The target is a phage tail assembly protein from Aeromonas, which may be one domain of the full protein: MSMKHQLRKPIQAHGEEIELLDMREPTGADIRELGLPYRINPEDSTIIVDARVVAKYISSLGAIPSSSVDQLSGGDFSALSMAVVGFFGNAE
The binder is a nanobody, a single antibody domain, and this is its starting sequence: QVQLQESGGGLVQAGGSLRLSCAVSGITVSSAVMYWYRQAPGKQRELVAIIDGDGTTMYADSAKGRFTISRDNTKNTVYLQMDNLKPEDTAVYYCNAFAGLRLYWGQGTQVTVSS

Residues are numbered straight along each chain as shown, so the binder's numbers do not follow an antibody numbering scheme. The structures and binding effects described here are all computed predictions; none has been measured.

Where does the binder sit? The target offers a helical stretch from A79 to F87, two strands running through S2–H5 and S45–V49, and nearby loop residues including M1, R8, D44, G89 and N90. Much of this surface is greasy, with M3, I47, V49, M82 and A83 exposed to the binder, while R8 adds a positive charge at one edge. All three binder loops take part. In CDR1, V33 and Y35 meet the helix around M82. In CDR2, I50 and M58 cover M3, H5, A79 and A83, while D54 and T56 reach R8. In CDR3, F98, L101, R102 and L103 lie along the D44–V49 stretch. Framework residues fill in the rim, and Y59 and D61 pair backbone to backbone with the target's K4 and S2.

Each candidate below is compared with the parent, the best design so far. The starting design is the first parent.

Suppose you are deciding whether to order the I50V candidate, a mutation in CDR2. Is it predicted to bind the target better or worse than the parent? Worse, by a wide margin: predicted binding drops. In the parent, I50 rests against the target's M3 and A83. With V50, the model finds no placement it can trust, so there are no new contacts to read. Valine is just as greasy but smaller, so a likely reason is that it fills this pocket less well. The parent stays as it is.

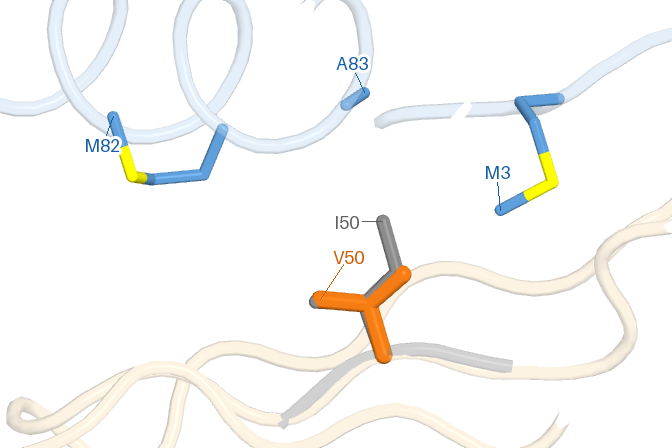
Close-up of I50V laid onto the earlier design's pose, with the old side chain in gray, the new one in orange and target residues M3, M82 and A83 in blue. Dashes in these pictures mark polar contacts in a single prediction; the discussion ignores those that don't recur across predictions.

Now take D52Q, also in CDR2. How should this candidate be ranked against the parent in predicted binding? Far below it. D52 does little in the parent, only brushing the target's R8 and A79. Even so, the Q52 candidate has no reliable predicted pose. Glutamine removes the negative charge and adds length, and either change could be to blame; one mutation can't separate them. The parent is kept.

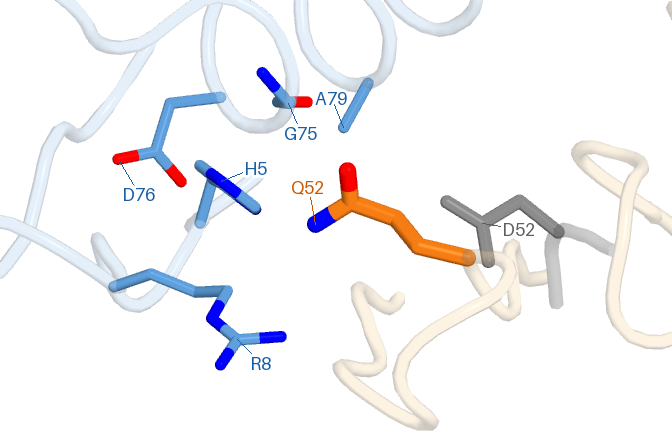
Close-up of D52Q with target residues H5, R8, G75, D76 and A79.

Move to CDR3 and the mutation F98L. How would it change the binder's engagement with the target? It is predicted to weaken it. In the parent, the F98 ring lies against the target's I47, V49 and M82, bridging strand and helix. L98 keeps only faint contact with I47 and M82. Leucine is greasy too, but it is smaller and has no flat ring, which probably explains the thinner contact. F98 stays.

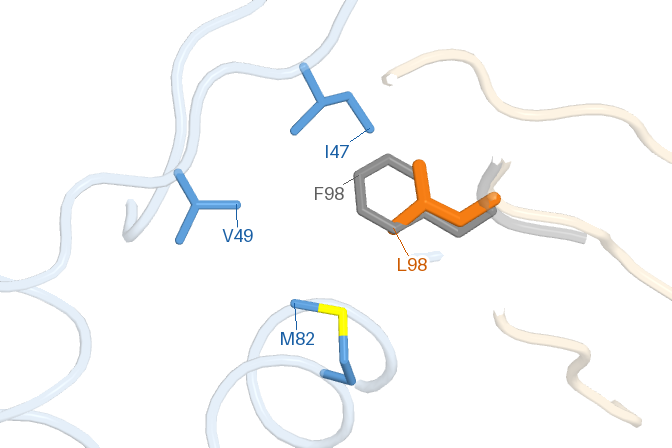
Close-up of F98L with target residues I47, V49 and M82.

Say we engineer L101Q into CDR3, swapping a greasy side chain for a polar one. Gain, loss, or no real change in predicted binding? A gain. The contacts hardly show why. L101 packs on the target's T46 and its backbone pairs with the backbone of I47; Q101 does both as well. Elsewhere, the binder's R45 even loses its packing on N90. Perhaps a polar side chain is simply more at ease beside polar T46, but that is an inference. This candidate becomes the new parent, so Q101 is carried forward.

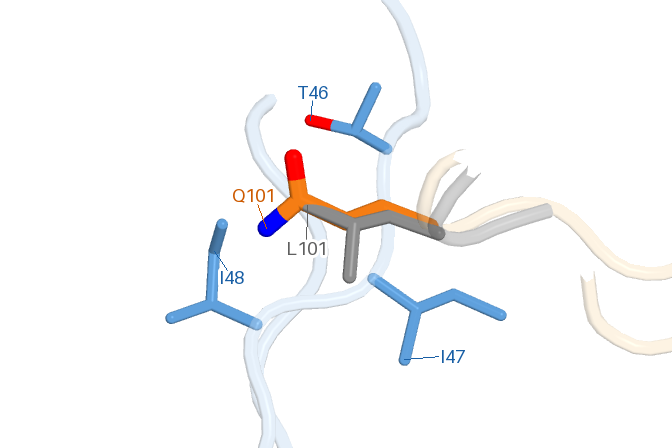
Close-up of L101Q with target residues T46, I47 and I48.

Back to position 52 in CDR2, now with D52Y. If you were choosing whether to order it, would you expect better or worse binding than the parent? Worse, and by a large step in the prediction. D52 barely meets R8, whereas Y52 packs on the target's R8 and G75. More contact at this position does not help, because the whole binder now settles in a different pose. Tyrosine's bulk may be what the original arrangement can't accommodate. The parent keeps D52.

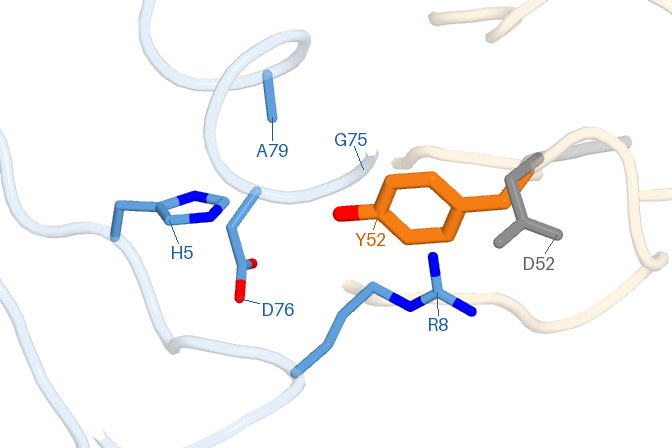
Close-up of D52Y, with the old binder laid onto the new pose and target residues H5, R8, G75, D76 and A79.

What about Q101I, which makes position 101 greasy again? Where does this candidate rank against the parent? Far below it, according to the prediction. Yet I101 still packs on the target's T46 and keeps the backbone pairing with I47. The binder's R45 regains its packing on N90, and S62 now packs on M1. These contacts do not account for so large a drop. The loss of a polar side chain is a plausible factor, but no more than that. Q101 remains in the parent.

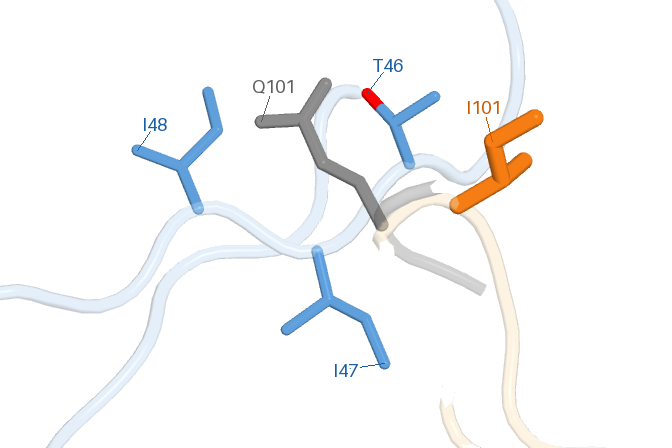
Close-up of Q101I with target residues T46, I47 and I48.

Try the same position with a charged residue: Q101R. How would this mutation change engagement with the target? It is predicted to leave it about the same. R101 packs on T46 and pairs through its backbone with I47, just as Q101 does. Arginine is longer and positively charged, but it is still polar, which may be why the swap is tolerated. With no clear advantage, the candidate is not carried forward.

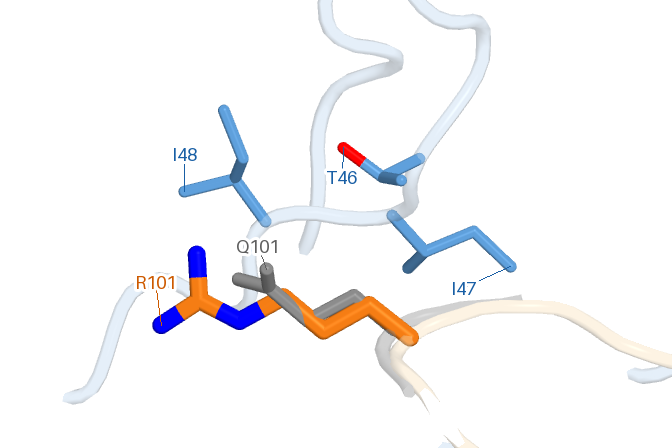
Close-up of Q101R with target residues T46, I47 and I48.

Say we put a lysine into CDR1 with Y35K. Gain, loss, or no real change? A heavy loss in predicted binding. In the parent, the side chain of Y35 hydrogen-bonds to the backbone of the target's M82, and its ring packs on G86. For K35, the model offers no dependable pose. Lysine can form hydrogen bonds, but it has no aromatic ring and brings a charge to a largely greasy patch, a likely poor match. Y35 is retained.

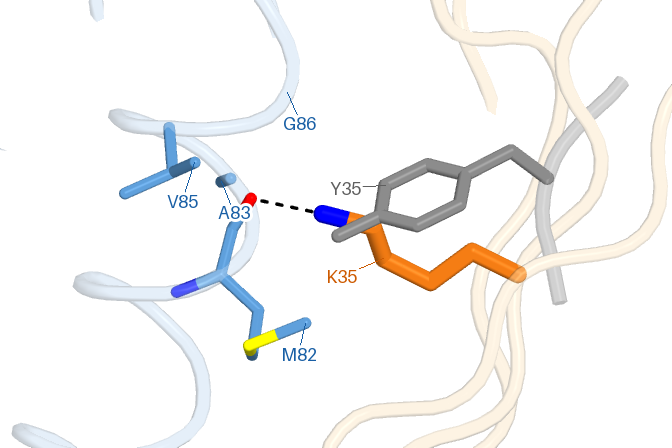
Close-up of Y35K with target residues M82, A83, V85 and G86.

Next comes R102F in CDR3, a charged side chain traded for an aromatic one. Should you expect this candidate to bind better or worse than the parent? Much worse, the prediction says. R102's side chain hydrogen-bonds to the backbone of the target's D44 and also packs on T46. F102 packs on S45 and T46, but phenylalanine's side chain cannot hydrogen-bond in that way. Losing that polar contact is the likeliest reason for the drop. R102 stays.

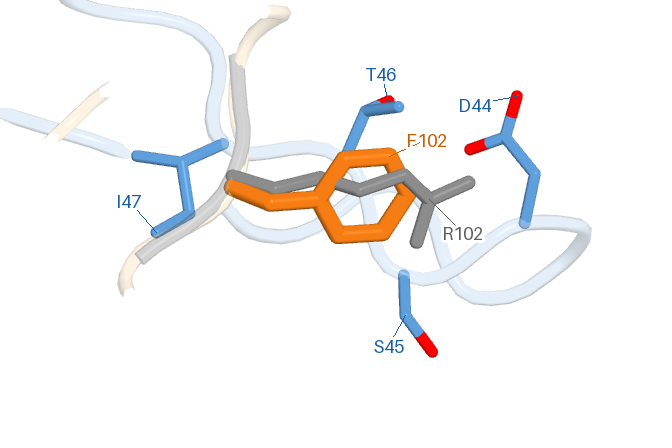
Close-up of R102F with target residues D44, S45, T46 and I47.

Consider D52T, which puts a small, uncharged residue at position 52 in CDR2. How does it rank against the parent? Above it, in the prediction. D52 only grazes R8, and T52 makes no steady contact with the target at all. The visible change is elsewhere: the binder's Y35 now also packs on M82. That is a modest clue, not a full explanation. Threonine is compact, which may let the loop sit comfortably where longer side chains do not. The candidate becomes the new parent, now carrying T52 along with Q101.

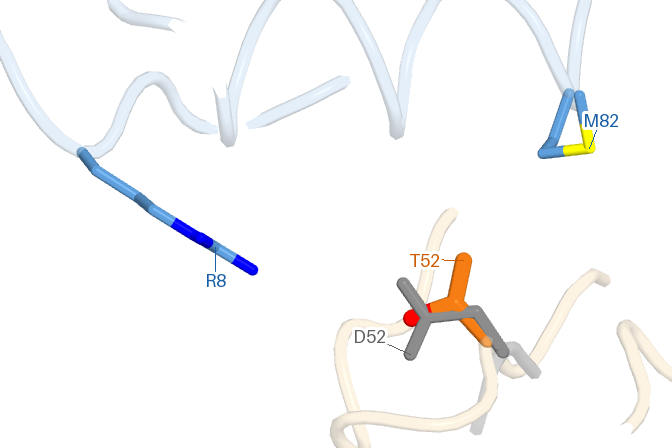
Close-up of D52T with target residues R8 and M82.

Return to position 98 in CDR3 with F98Y, which keeps the ring and adds a hydroxyl. How would this affect engagement? Predicted engagement stays about the same. F98 packs on the target's I47, V49 and M82; Y98 holds on to I47 and M82 but no longer packs on V49. The retained aromatic ring probably does most of the work here. The parent is unchanged.

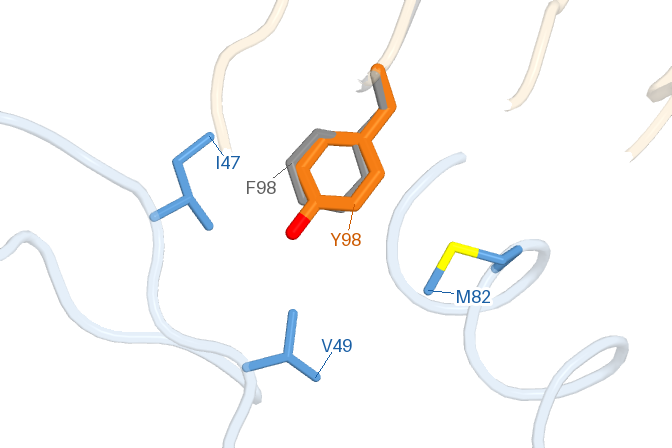
Close-up of F98Y with target residues I47, V49 and M82.

Say we engineer L103F, a larger greasy residue in CDR3. Gain, loss, or no real change? No real change in predicted binding, although the contacts shift. L103 packs on the target's I47, while F103 reaches I47, V85 and G89. The side chain of Q101 also gains a hydrogen bond to the backbone of I47. Against that, Y35 stops packing on M82 and F98 stops packing on V49. The gains and losses may roughly cancel. L103 is kept.

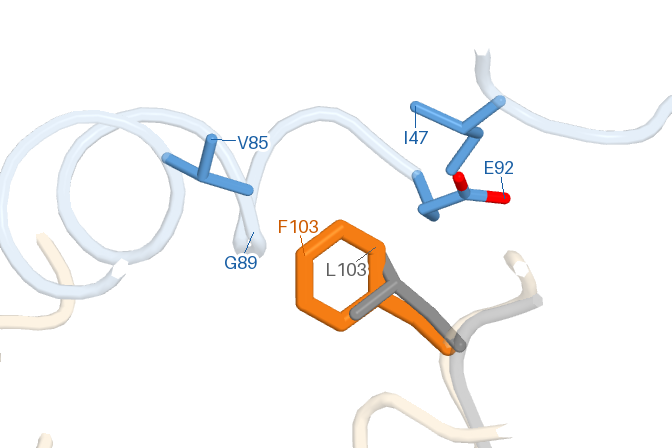
Close-up of L103F with target residues I47, V85, G89 and E92.

Here is another choice at position 98: F98I. Would you order it expecting better or worse binding than the parent? Worse, and predicted to be far worse. F98's packing on I47, V49 and M82 disappears, leaving I98 with only a light touch on V85. Q101's side chain gains a hydrogen bond to the backbone of I47, but Y35 loses its packing on M82. Isoleucine is greasy but lacks an aromatic ring, which probably leaves this patch poorly covered. F98 stays in place.

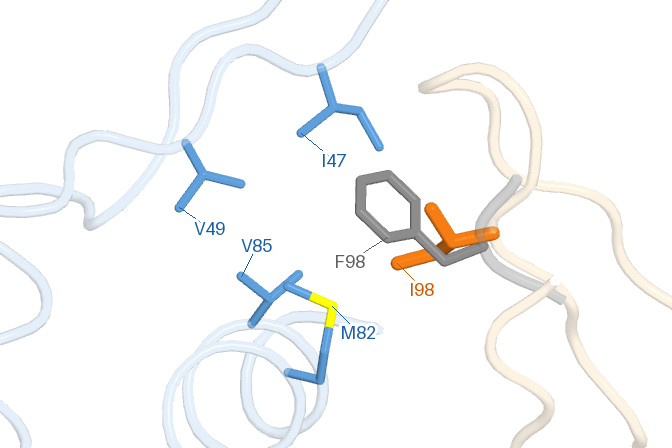
Close-up of F98I with target residues I47, V49, M82 and V85.

Now M58Y, in CDR2, exchanges a flexible greasy side chain for a rigid aromatic one. How should it rank against the parent? Far below, by the prediction. M58 packs on the target's H5 and A79, linking strand and helix. The Y58 candidate yields no pose worth trusting, so its contacts can't be compared. Tyrosine's stiffer, bulkier shape may not fit the space methionine fills. M58 remains.

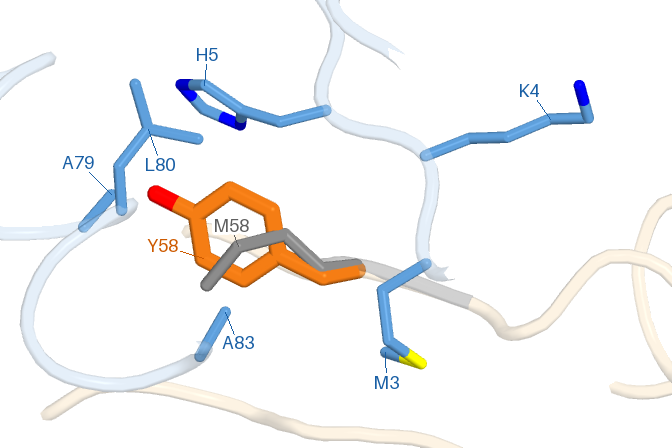
Close-up of M58Y laid onto the earlier design's pose, with target residues M3, K4, H5, A79, L80 and A83.

Take T56I, also in CDR2. How would it alter the binder's engagement with the target? It is expected to leave it about the same. T56 hydrogen-bonds to the target's R8. I56 cannot do so through its side chain, but it packs on R8 and A79 instead. Greasy contact may make up for the lost polar one. The parent keeps T56.

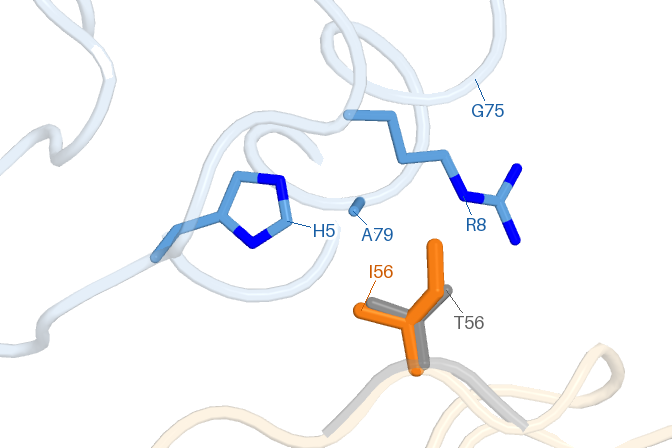
Close-up of T56I with target residues H5, R8, G75 and A79.

Say we change Y35 in CDR1 to aspartate, Y35D. Gain, loss, or no real change? A large predicted loss. Y35 now packs on both M82 and G86, as well as hydrogen-bonding to the backbone of M82. With D35, the model can't place the binder with any assurance. Aspartate is small, negatively charged and ringless, so it is unlikely to replace tyrosine's broad contact. Y35 stays.

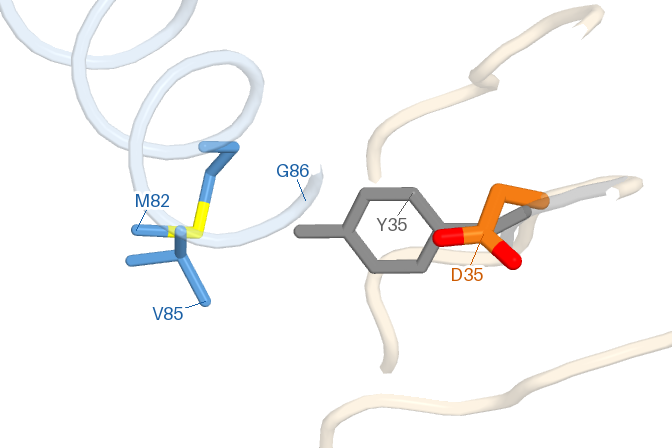
Close-up of Y35D laid onto the earlier design's pose, with target residues M82, V85 and G86.

D54V alters the charged residue in CDR2 that faces R8. Would this candidate be expected to bind better or worse than the parent? Worse, in the prediction. D54 forms a salt bridge with the target's R8, and V54 merely grazes that residue. Valine has no charge to pair with arginine's, which fits the drop. D54 is retained.

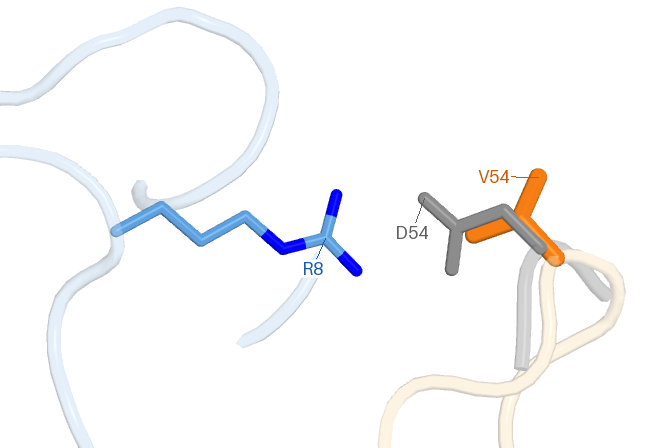
Close-up of D54V with target residue R8.

Finally, V33I adds a little greasy bulk in CDR1. Where does it rank against the parent? Below it, by prediction. Both V33 and I33 pack on the target's M82, but with I33 in place the neighboring Y35 no longer does. The larger side chain may be crowding that shared spot. V33 stays, and the parent stands.

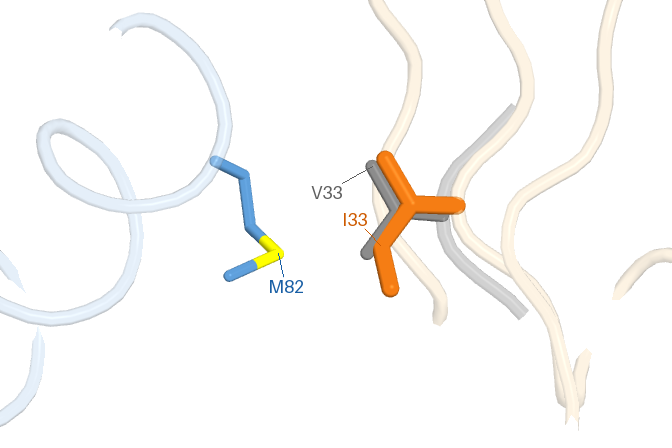
Close-up of V33I with target residue M82.

The best design overall is therefore the starting binder with L101Q/D52T, predicted to bind far better than the starting design: QVQLQESGGGLVQAGGSLRLSCAVSGITVSSAVMYWYRQAPGKQRELVAIITGDGTTMYADSAKGRFTISRDNTKNTVYLQMDNLKPEDTAVYYCNAFAGQRLYWGQGTQVTVSS

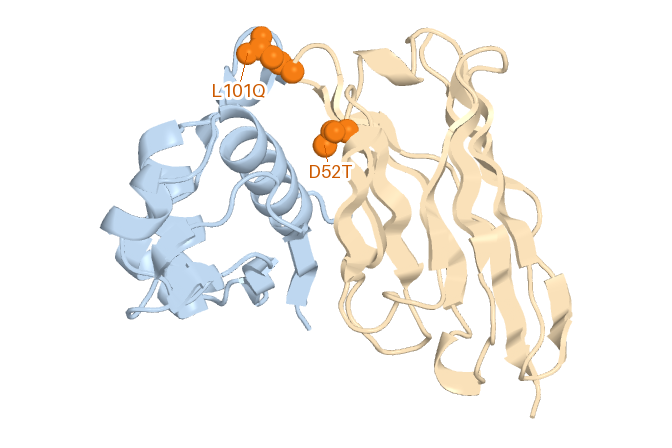
The whole final complex, with the target in pale blue, the binder in pale orange and the side chains that differ from the start as orange spheres.

What, then, does this target want from a binder? The predictions favor a greasy, well-fitted center. Position 98 wants an aromatic ring over I47 and M82: phenylalanine and tyrosine do about equally well, while leucine and isoleucine fall short. Position 35 favors tyrosine, which combines a ring with a hydrogen bond to M82's backbone; lysine and aspartate both fail there. Positions 33, 50 and 58 are sensitive to shape, favoring valine, isoleucine and methionine over the one alternative tried at each. Position 103 is more forgiving, accepting leucine or phenylalanine.

Around that center, polar partners matter. Keep a negative charge at position 54 for R8, and arginine at 102 for the backbone of D44. Position 56 can take threonine or isoleucine. At 101, polar glutamine and arginine are favored over leucine and isoleucine, though the contacts don't show why. At 52, compact threonine is favored; glutamine and tyrosine are best avoided, and aspartate is workable but weaker in the predictions. The backbone pairings of Y59 with K4 and D61 with S2 also persist in the final design, but no mutation tests those positions.

The broader lesson is that more contact is not always better. Y52 and I101 both touch the target and still rank far lower, while T52 touches nothing steadily and ranks higher. Judge a mutation by how the whole interface settles around it, as well as by what its own side chain reaches.